Q: How does a small helical binder cover a surface where greasy side chains lie among charged and polar ones? That is the problem posed by the flagellar protein FliT from Aneurinibacillus, and the binder here is a 67-residue minibinder.

Target sequence: MTEEWTNQKEKLFVEFKKQTLIQLSAVREEDTWRFSQSVAACAQLIAQINQLEVQDLDGYKNTLQQIGQDIVNMRTEISNLLPAWHEKVRRKMLQEQTSRKVKNVYEEEEYIPPIFMDKRK

Starting binder: MKKLEDLSSEEIKELYKLIKFTSKKEFVESFDAIIKVNGGNREDIERRMDEAMKRLDKMEELDEDLD

A: It has to bury the nonpolar patches while leaving polar groups with partners or water. All structures and outcomes here are predicted by a model, not measured. Each step edits the binder and is compared with the baseline, the best design up to that point.

Q: What does arginine 48 to valine do in the binder's second helix?

A: Predicted binding hardly changes. Valine keeps the contact with target Val72 but cannot hydrogen bond to target Asn73, so that bond seems dispensable. The baseline stays.

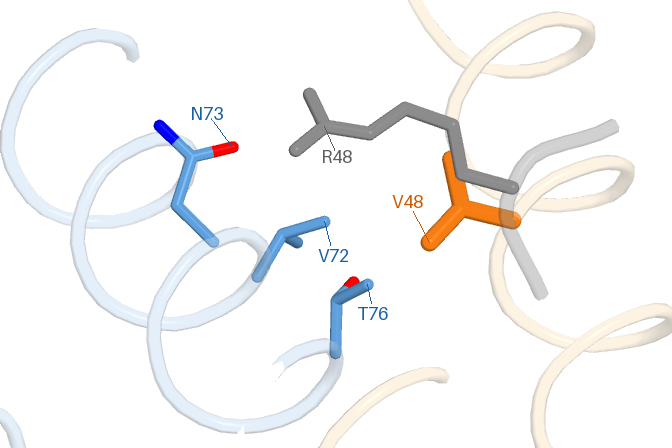
Arginine 48 to valine near target Val72, Asn73 and Thr76, with the old side chain gray, the new one orange and target residues blue. In every panel, a dashed line is a polar contact in that particular model; the discussion ignores those that don't recur across predictions.

Q: And asparagine 38 to alanine, in the connecting loop, with alanine 52 to phenylalanine, in the second helix?

A: The pair performs like the baseline in silico and is not kept. Ala38 trades a hydrogen bond to the backbone of target Gln65 for nonpolar contact with target Phe13 and Leu64, while Phe52 settles against target Ser79.

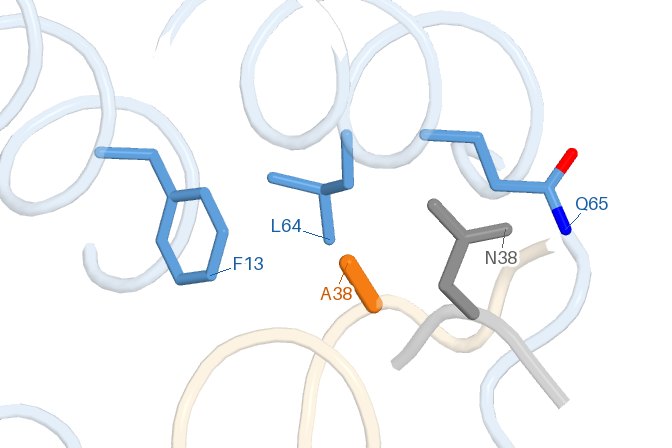
Asparagine 38 to alanine near target Phe13, Leu64 and Gln65, with the old binder laid onto the new pose.

Q: What about leucine 4 to glycine, in the opening loop, with lysine 13 to arginine, in the first helix?

A: This underperforms in silico and is dropped. Leu4 rests against target Lys88, Val89 and Lys92, and glycine has no side chain to replace it. Arg13 still meets target Met93, so the missing leucine is the likelier cause, though the edits are not separated.

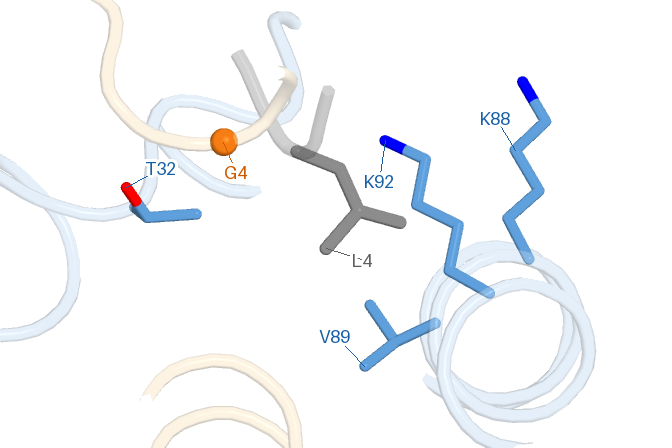
Leucine 4 to glycine beside target Thr32, Lys88, Val89 and Lys92.

Q: Glutamate 26 to lysine and phenylalanine 27 to tryptophan, both in the first helix?

A: Together they are predicted to impair binding, so neither stays. Glu26 forms a salt bridge with target Arg75 and a hydrogen bond to target Gln23; lysine loses both and may be repelled by the arginine. Trp27 keeps the phenylalanine's partners, but could share the blame.

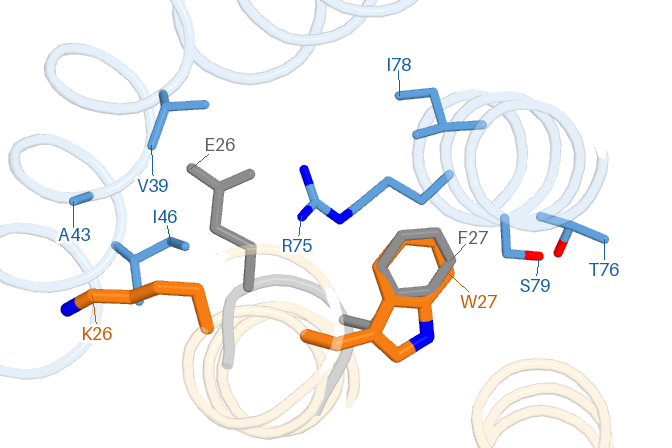
Glutamate 26 to lysine and phenylalanine 27 to tryptophan near target Val39, Arg75, Ile78 and Ser79.

Q: How about lysine 25 to glutamate, in the first helix, with alanine 52 to phenylalanine?

A: The pair outperforms in silico and becomes the baseline. Position 25 has no lasting target contact either way, and position 52 only grazes target Ser79. Nearby, binder Phe21 gains contact with target Val39, and binder Thr22 with target Leu82. The helix may sit better, but neither edit can be credited alone.

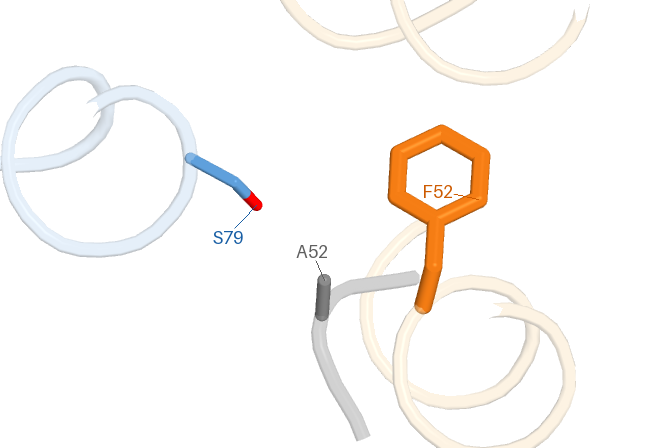
Alanine 52 to phenylalanine beside target Ser79.

Q: What happens with threonine 22 to asparagine, in the first helix?

A: Predicted binding is greatly impaired, and threonine stays. Thr22 lies against target Phe35 and Leu82, whereas asparagine only brushes target Val39. This nonpolar patch probably suits threonine's methyl group better than an amide.

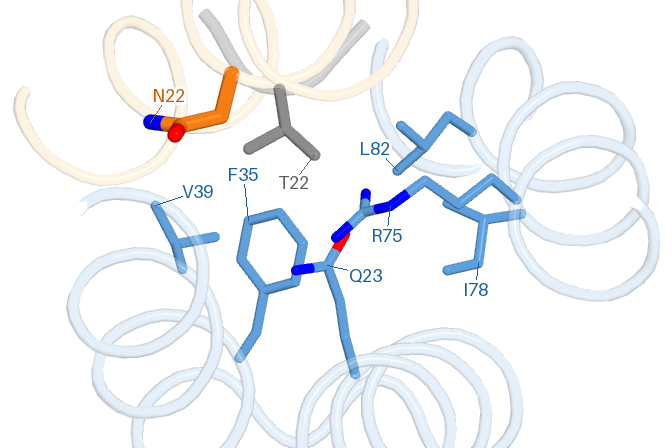
Threonine 22 to asparagine near target Phe35, Val39 and Leu82.

Q: Leucine 15 to phenylalanine with isoleucine 45 to valine, one in each helix?

A: The result is level in silico, so the baseline holds. Phe15 meets the same target residues as leucine, Thr32, Phe35, Trp85 and Val89, and Val45 still touches target Val72. Both sites appear to tolerate some change in nonpolar size.

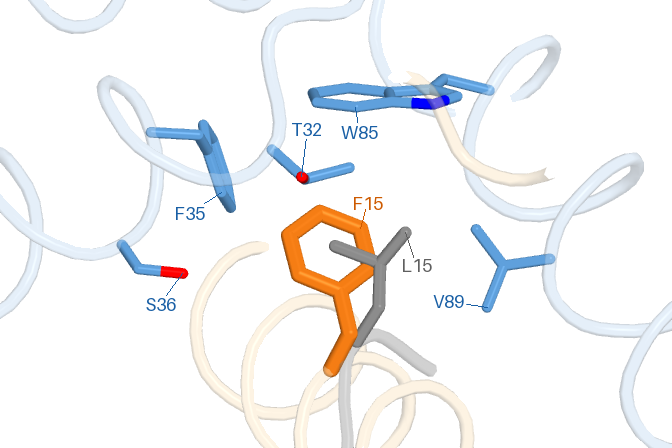
Leucine 15 to phenylalanine among target Thr32, Phe35, Trp85 and Val89.

Q: And leucine 66 to aspartate, near the binder's end?

A: It makes no real difference to predicted binding and is not adopted. Aspartate gives up the leucine's contact with target Arg90 and Leu94, suggesting that this contact contributes little.

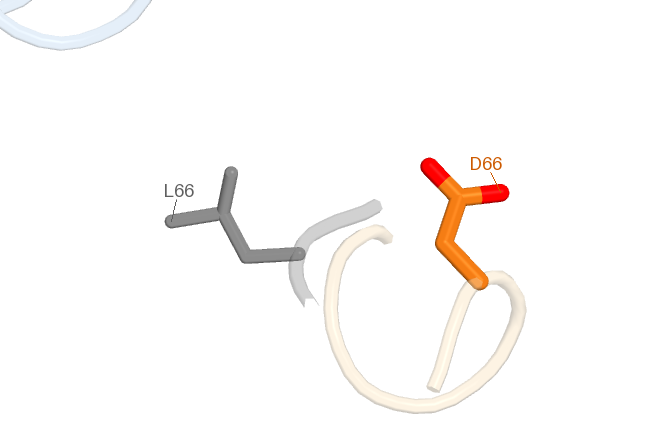
Leucine 66 to aspartate, with the old binder laid onto the new pose and no target residue close enough to draw.

Q: What of serine 9 to glycine, early in the first helix, with phenylalanine 27 to tryptophan?

A: The combination underperforms in silico and is set aside. Glycine loses the serine's hydrogen bond to target Glu96 and may loosen the helix. Trp27 hydrogen bonds to the backbone of target Arg75 but leaves target Ser79. Both designs with Trp27 fall behind, yet neither isolates it.

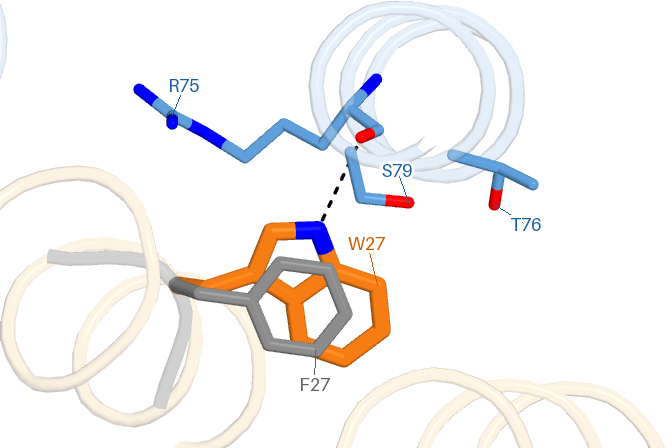
Phenylalanine 27 to tryptophan near target Arg75, Thr76 and Ser79.

Q: Leucine 62 to glutamate, late in the second helix?

A: Predicted binding is essentially unchanged, as is the baseline. The leucine's contact with target Arg90 disappears, and glutamate forms no steady salt bridge in its place. Opposite charge alone does not ensure a pairing.

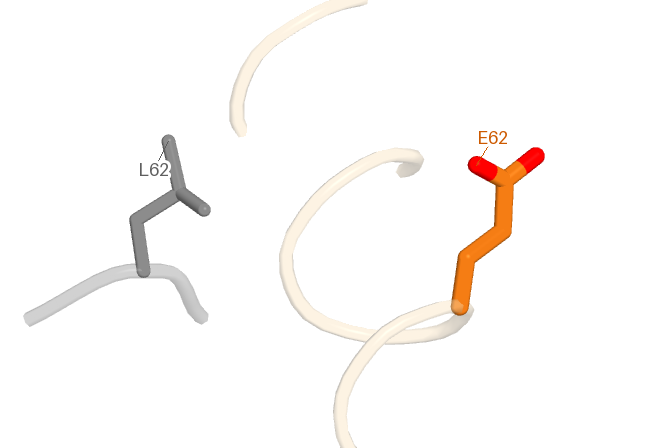
Leucine 62 to glutamate, with the old binder laid onto the new pose and no target residue near enough to show.

Q: How does phenylalanine 31 to alanine fare in the first helix?

A: It is predicted to impair binding, so the ring stays. Phe31 covers target Val72 and Arg75, which alanine is apparently too short to reach. Binder Phe27 and Arg55 also lose hold of target Ser79.

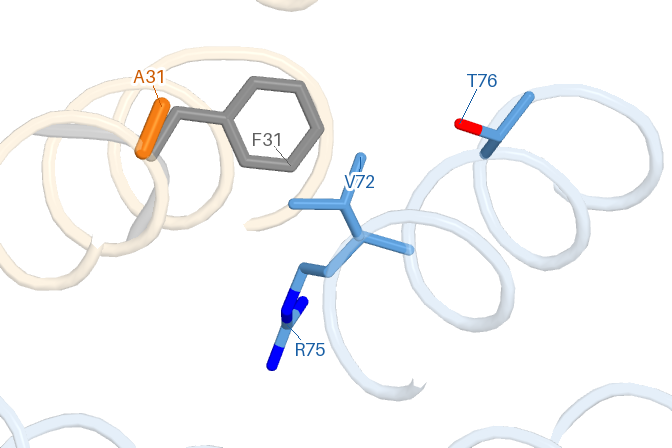
Phenylalanine 31 to alanine near target Val72, Arg75 and Thr76.

Q: And leucine 18 to isoleucine, in the same helix?

A: The designs are about even in silico, and leucine remains. Isoleucine loses touch with target Ser36 but still covers target Phe35 and Val39, probably the more useful contacts.

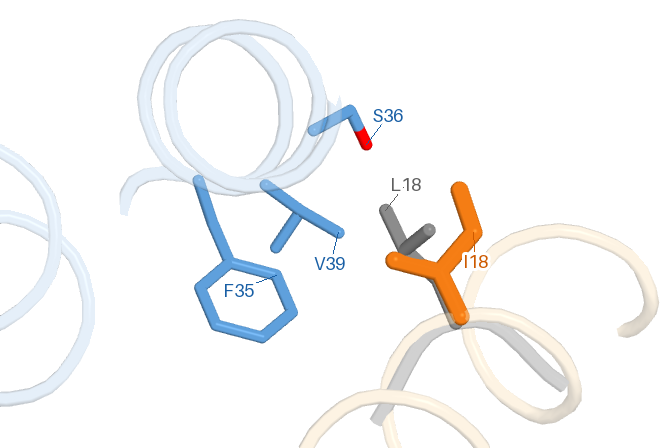
Leucine 18 to isoleucine beside target Phe35, Ser36 and Val39.

Q: What about leucine 18 to glutamine with glycine 40 to leucine, in the connecting loop?

A: This underperforms badly in silico and is discarded. Gln18 hydrogen bonds to target Ser36 but abandons target Phe35 and Val39. Leu40, formerly a glycine grazing target Gln65, reaches target Gln69 but may strain the turn. Either edit could be responsible.

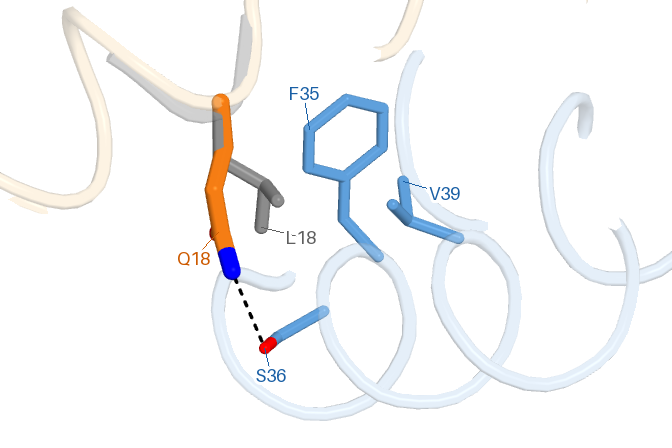
Leucine 18 to glutamine beside target Phe35, Ser36 and Val39.

Q: Isoleucine 35 to tyrosine, late in the first helix?

A: It is predicted to improve binding and joins the baseline. Neither side chain makes steady contact with the target. Elsewhere, the backbone of binder Tyr16 gains a hydrogen bond to target His86, while binder Arg55 loses one to target Asn80. These contacts do not readily explain the gain.

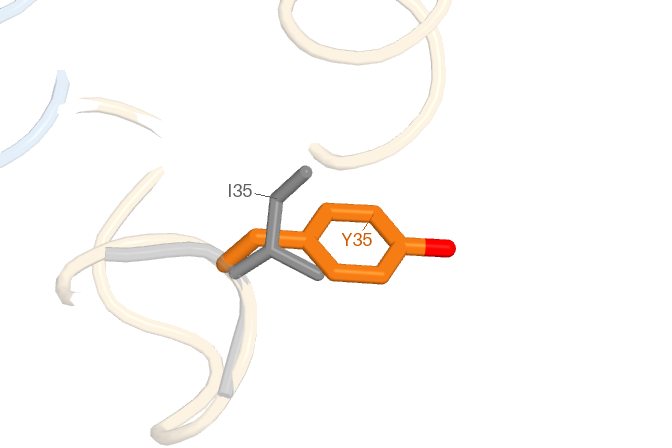
Isoleucine 35 to tyrosine, with no target residue close enough to draw.

Q: What does phenylalanine 27 to asparagine do?

A: It sharply impairs predicted binding and is not kept. Asparagine hydrogen bonds to target Arg75, but the ring's packing against that residue and target Ser79 is gone. The binder's connecting loop also loses hydrogen bonds to target Gly68 and Gln69. A small amide seems a poor substitute for a broad, flat surface.

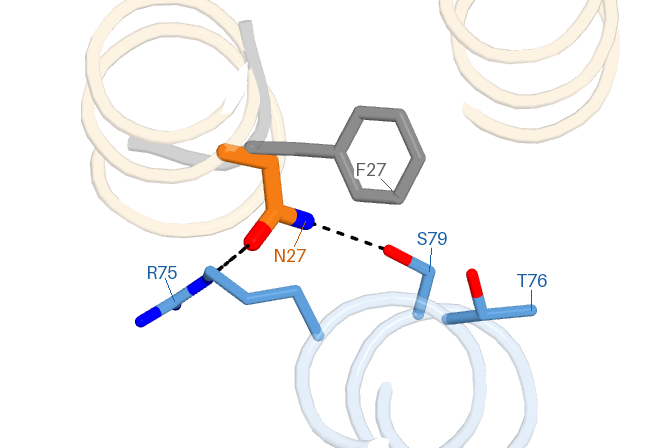
Phenylalanine 27 to asparagine near target Arg75, Thr76 and Ser79.

Q: Methionine 1 to tyrosine, at the binder's tip, with serine 30 to aspartate, in the first helix?

A: In silico the pair underperforms by a wide margin, leaving the baseline in place. Tyr1 touches target Asp31 as methionine does. Asp30 replaces a hydrogen bond to target Arg75 with a salt bridge, but also lies against target Ile46. Charge beside that nonpolar residue may be costly, though the edit is not isolated.

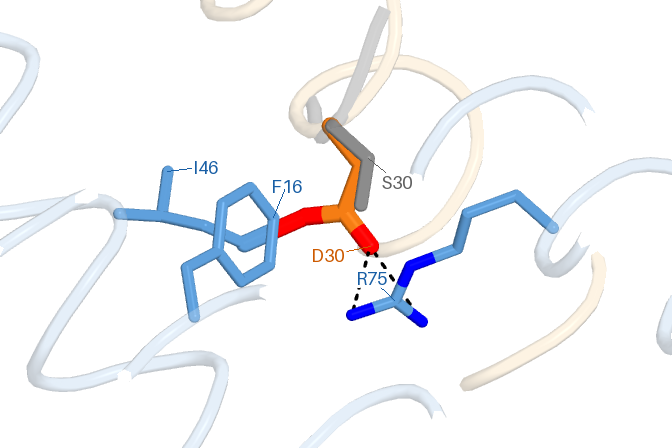
Serine 30 to aspartate near target Phe16, Ile46 and Arg75.

Q: And asparagine 38 to alanine by itself?

A: Predicted binding is heavily impaired, so asparagine stays. Asn38 only skims target Gln65, while alanine nestles against target Phe13, Leu64 and Gln65. However, binder Gly39 and Asn41 lose backbone hydrogen bonds to target Gly68 and Gln69. The earlier pair containing this edit is neutral, so the cost may depend on how the loop sits in this baseline.

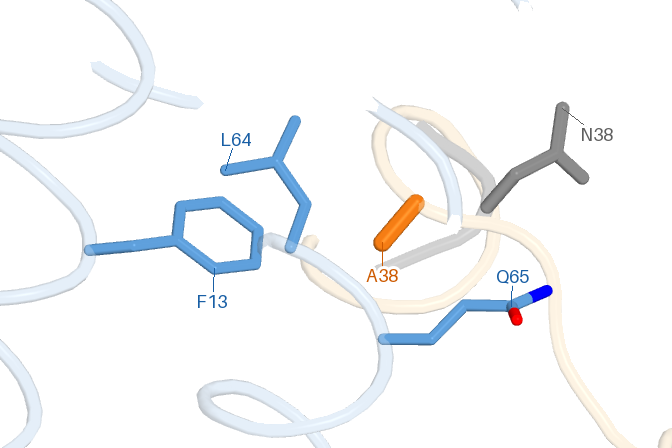
Asparagine 38 to alanine beside target Phe13, Leu64 and Gln65.

Q: What if phenylalanine 31 to tyrosine accompanies asparagine 38 to alanine?

A: That design also underperforms severely in silico and is dropped. Tyr31 keeps target Val72 and hydrogen bonds to target Thr76, but leaves target Arg75. Ala38 again meets target Phe13 and Leu64, and that edit could account for much of the loss.

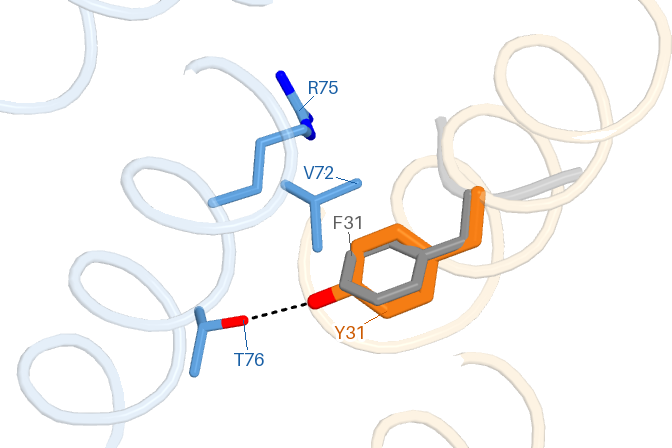
Phenylalanine 31 to tyrosine, paired with the loop edit, near target Val72, Arg75 and Thr76.

Q: And phenylalanine 31 to tyrosine alone?

A: It is predicted to impair binding, and phenylalanine stays. The ring keeps target Val72 and Arg75 and adds a hydrogen bond to target Thr76, while binder Lys3 and Asn41 lose theirs to target Glu29 and Gln69. Accommodating the hydroxyl may shift the binder slightly.

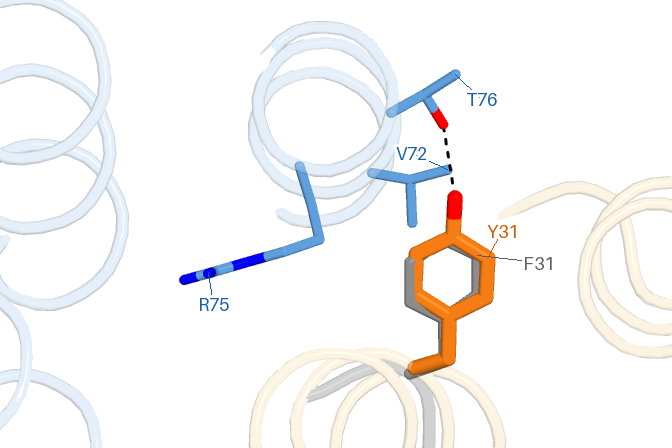
Phenylalanine 31 to tyrosine alone, near target Val72, Arg75 and Thr76.

Q: Which design comes out best overall?

A: The one carrying lysine 25 to glutamate, alanine 52 to phenylalanine and isoleucine 35 to tyrosine. It far outperforms the start in silico, with a confidently predicted interface.

Final binder: MKKLEDLSSEEIKELYKLIKFTSKEEFVESFDAIYKVNGGNREDIERRMDEFMKRLDKMEELDEDLD

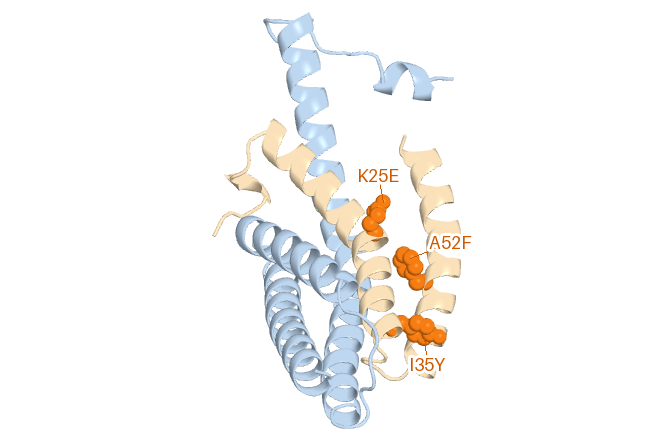
The final complex, with the target pale blue, the binder pale orange and side chains that differ from the start as orange spheres.

Q: So what does this target want from a binder?

A: The predictions favor a first helix that lays nonpolar side chains along the target: leucine or a similar residue at binder positions 15 and 18, and threonine at 22, over target Phe35, Val39, Leu82 and Trp85. They favor phenylalanine at 27 and 31, around target Val72, Arg75 and Ser79, and Asn38 in a loop whose backbone bonds to the target.

With less certainty, since the evidence comes from paired edits, they favor keeping binder Leu4 against target Val89, Ser9 facing target Glu96, Glu26 and Ser30 beside target Arg75, and Gly40 in the turn. Binder positions 48, 62 and 66 look tolerant, and the gains come from positions with little direct contact.

The main things to avoid are shrinking the binder's rings and trading nonpolar packing for polar groups, even when the model shows a new hydrogen bond.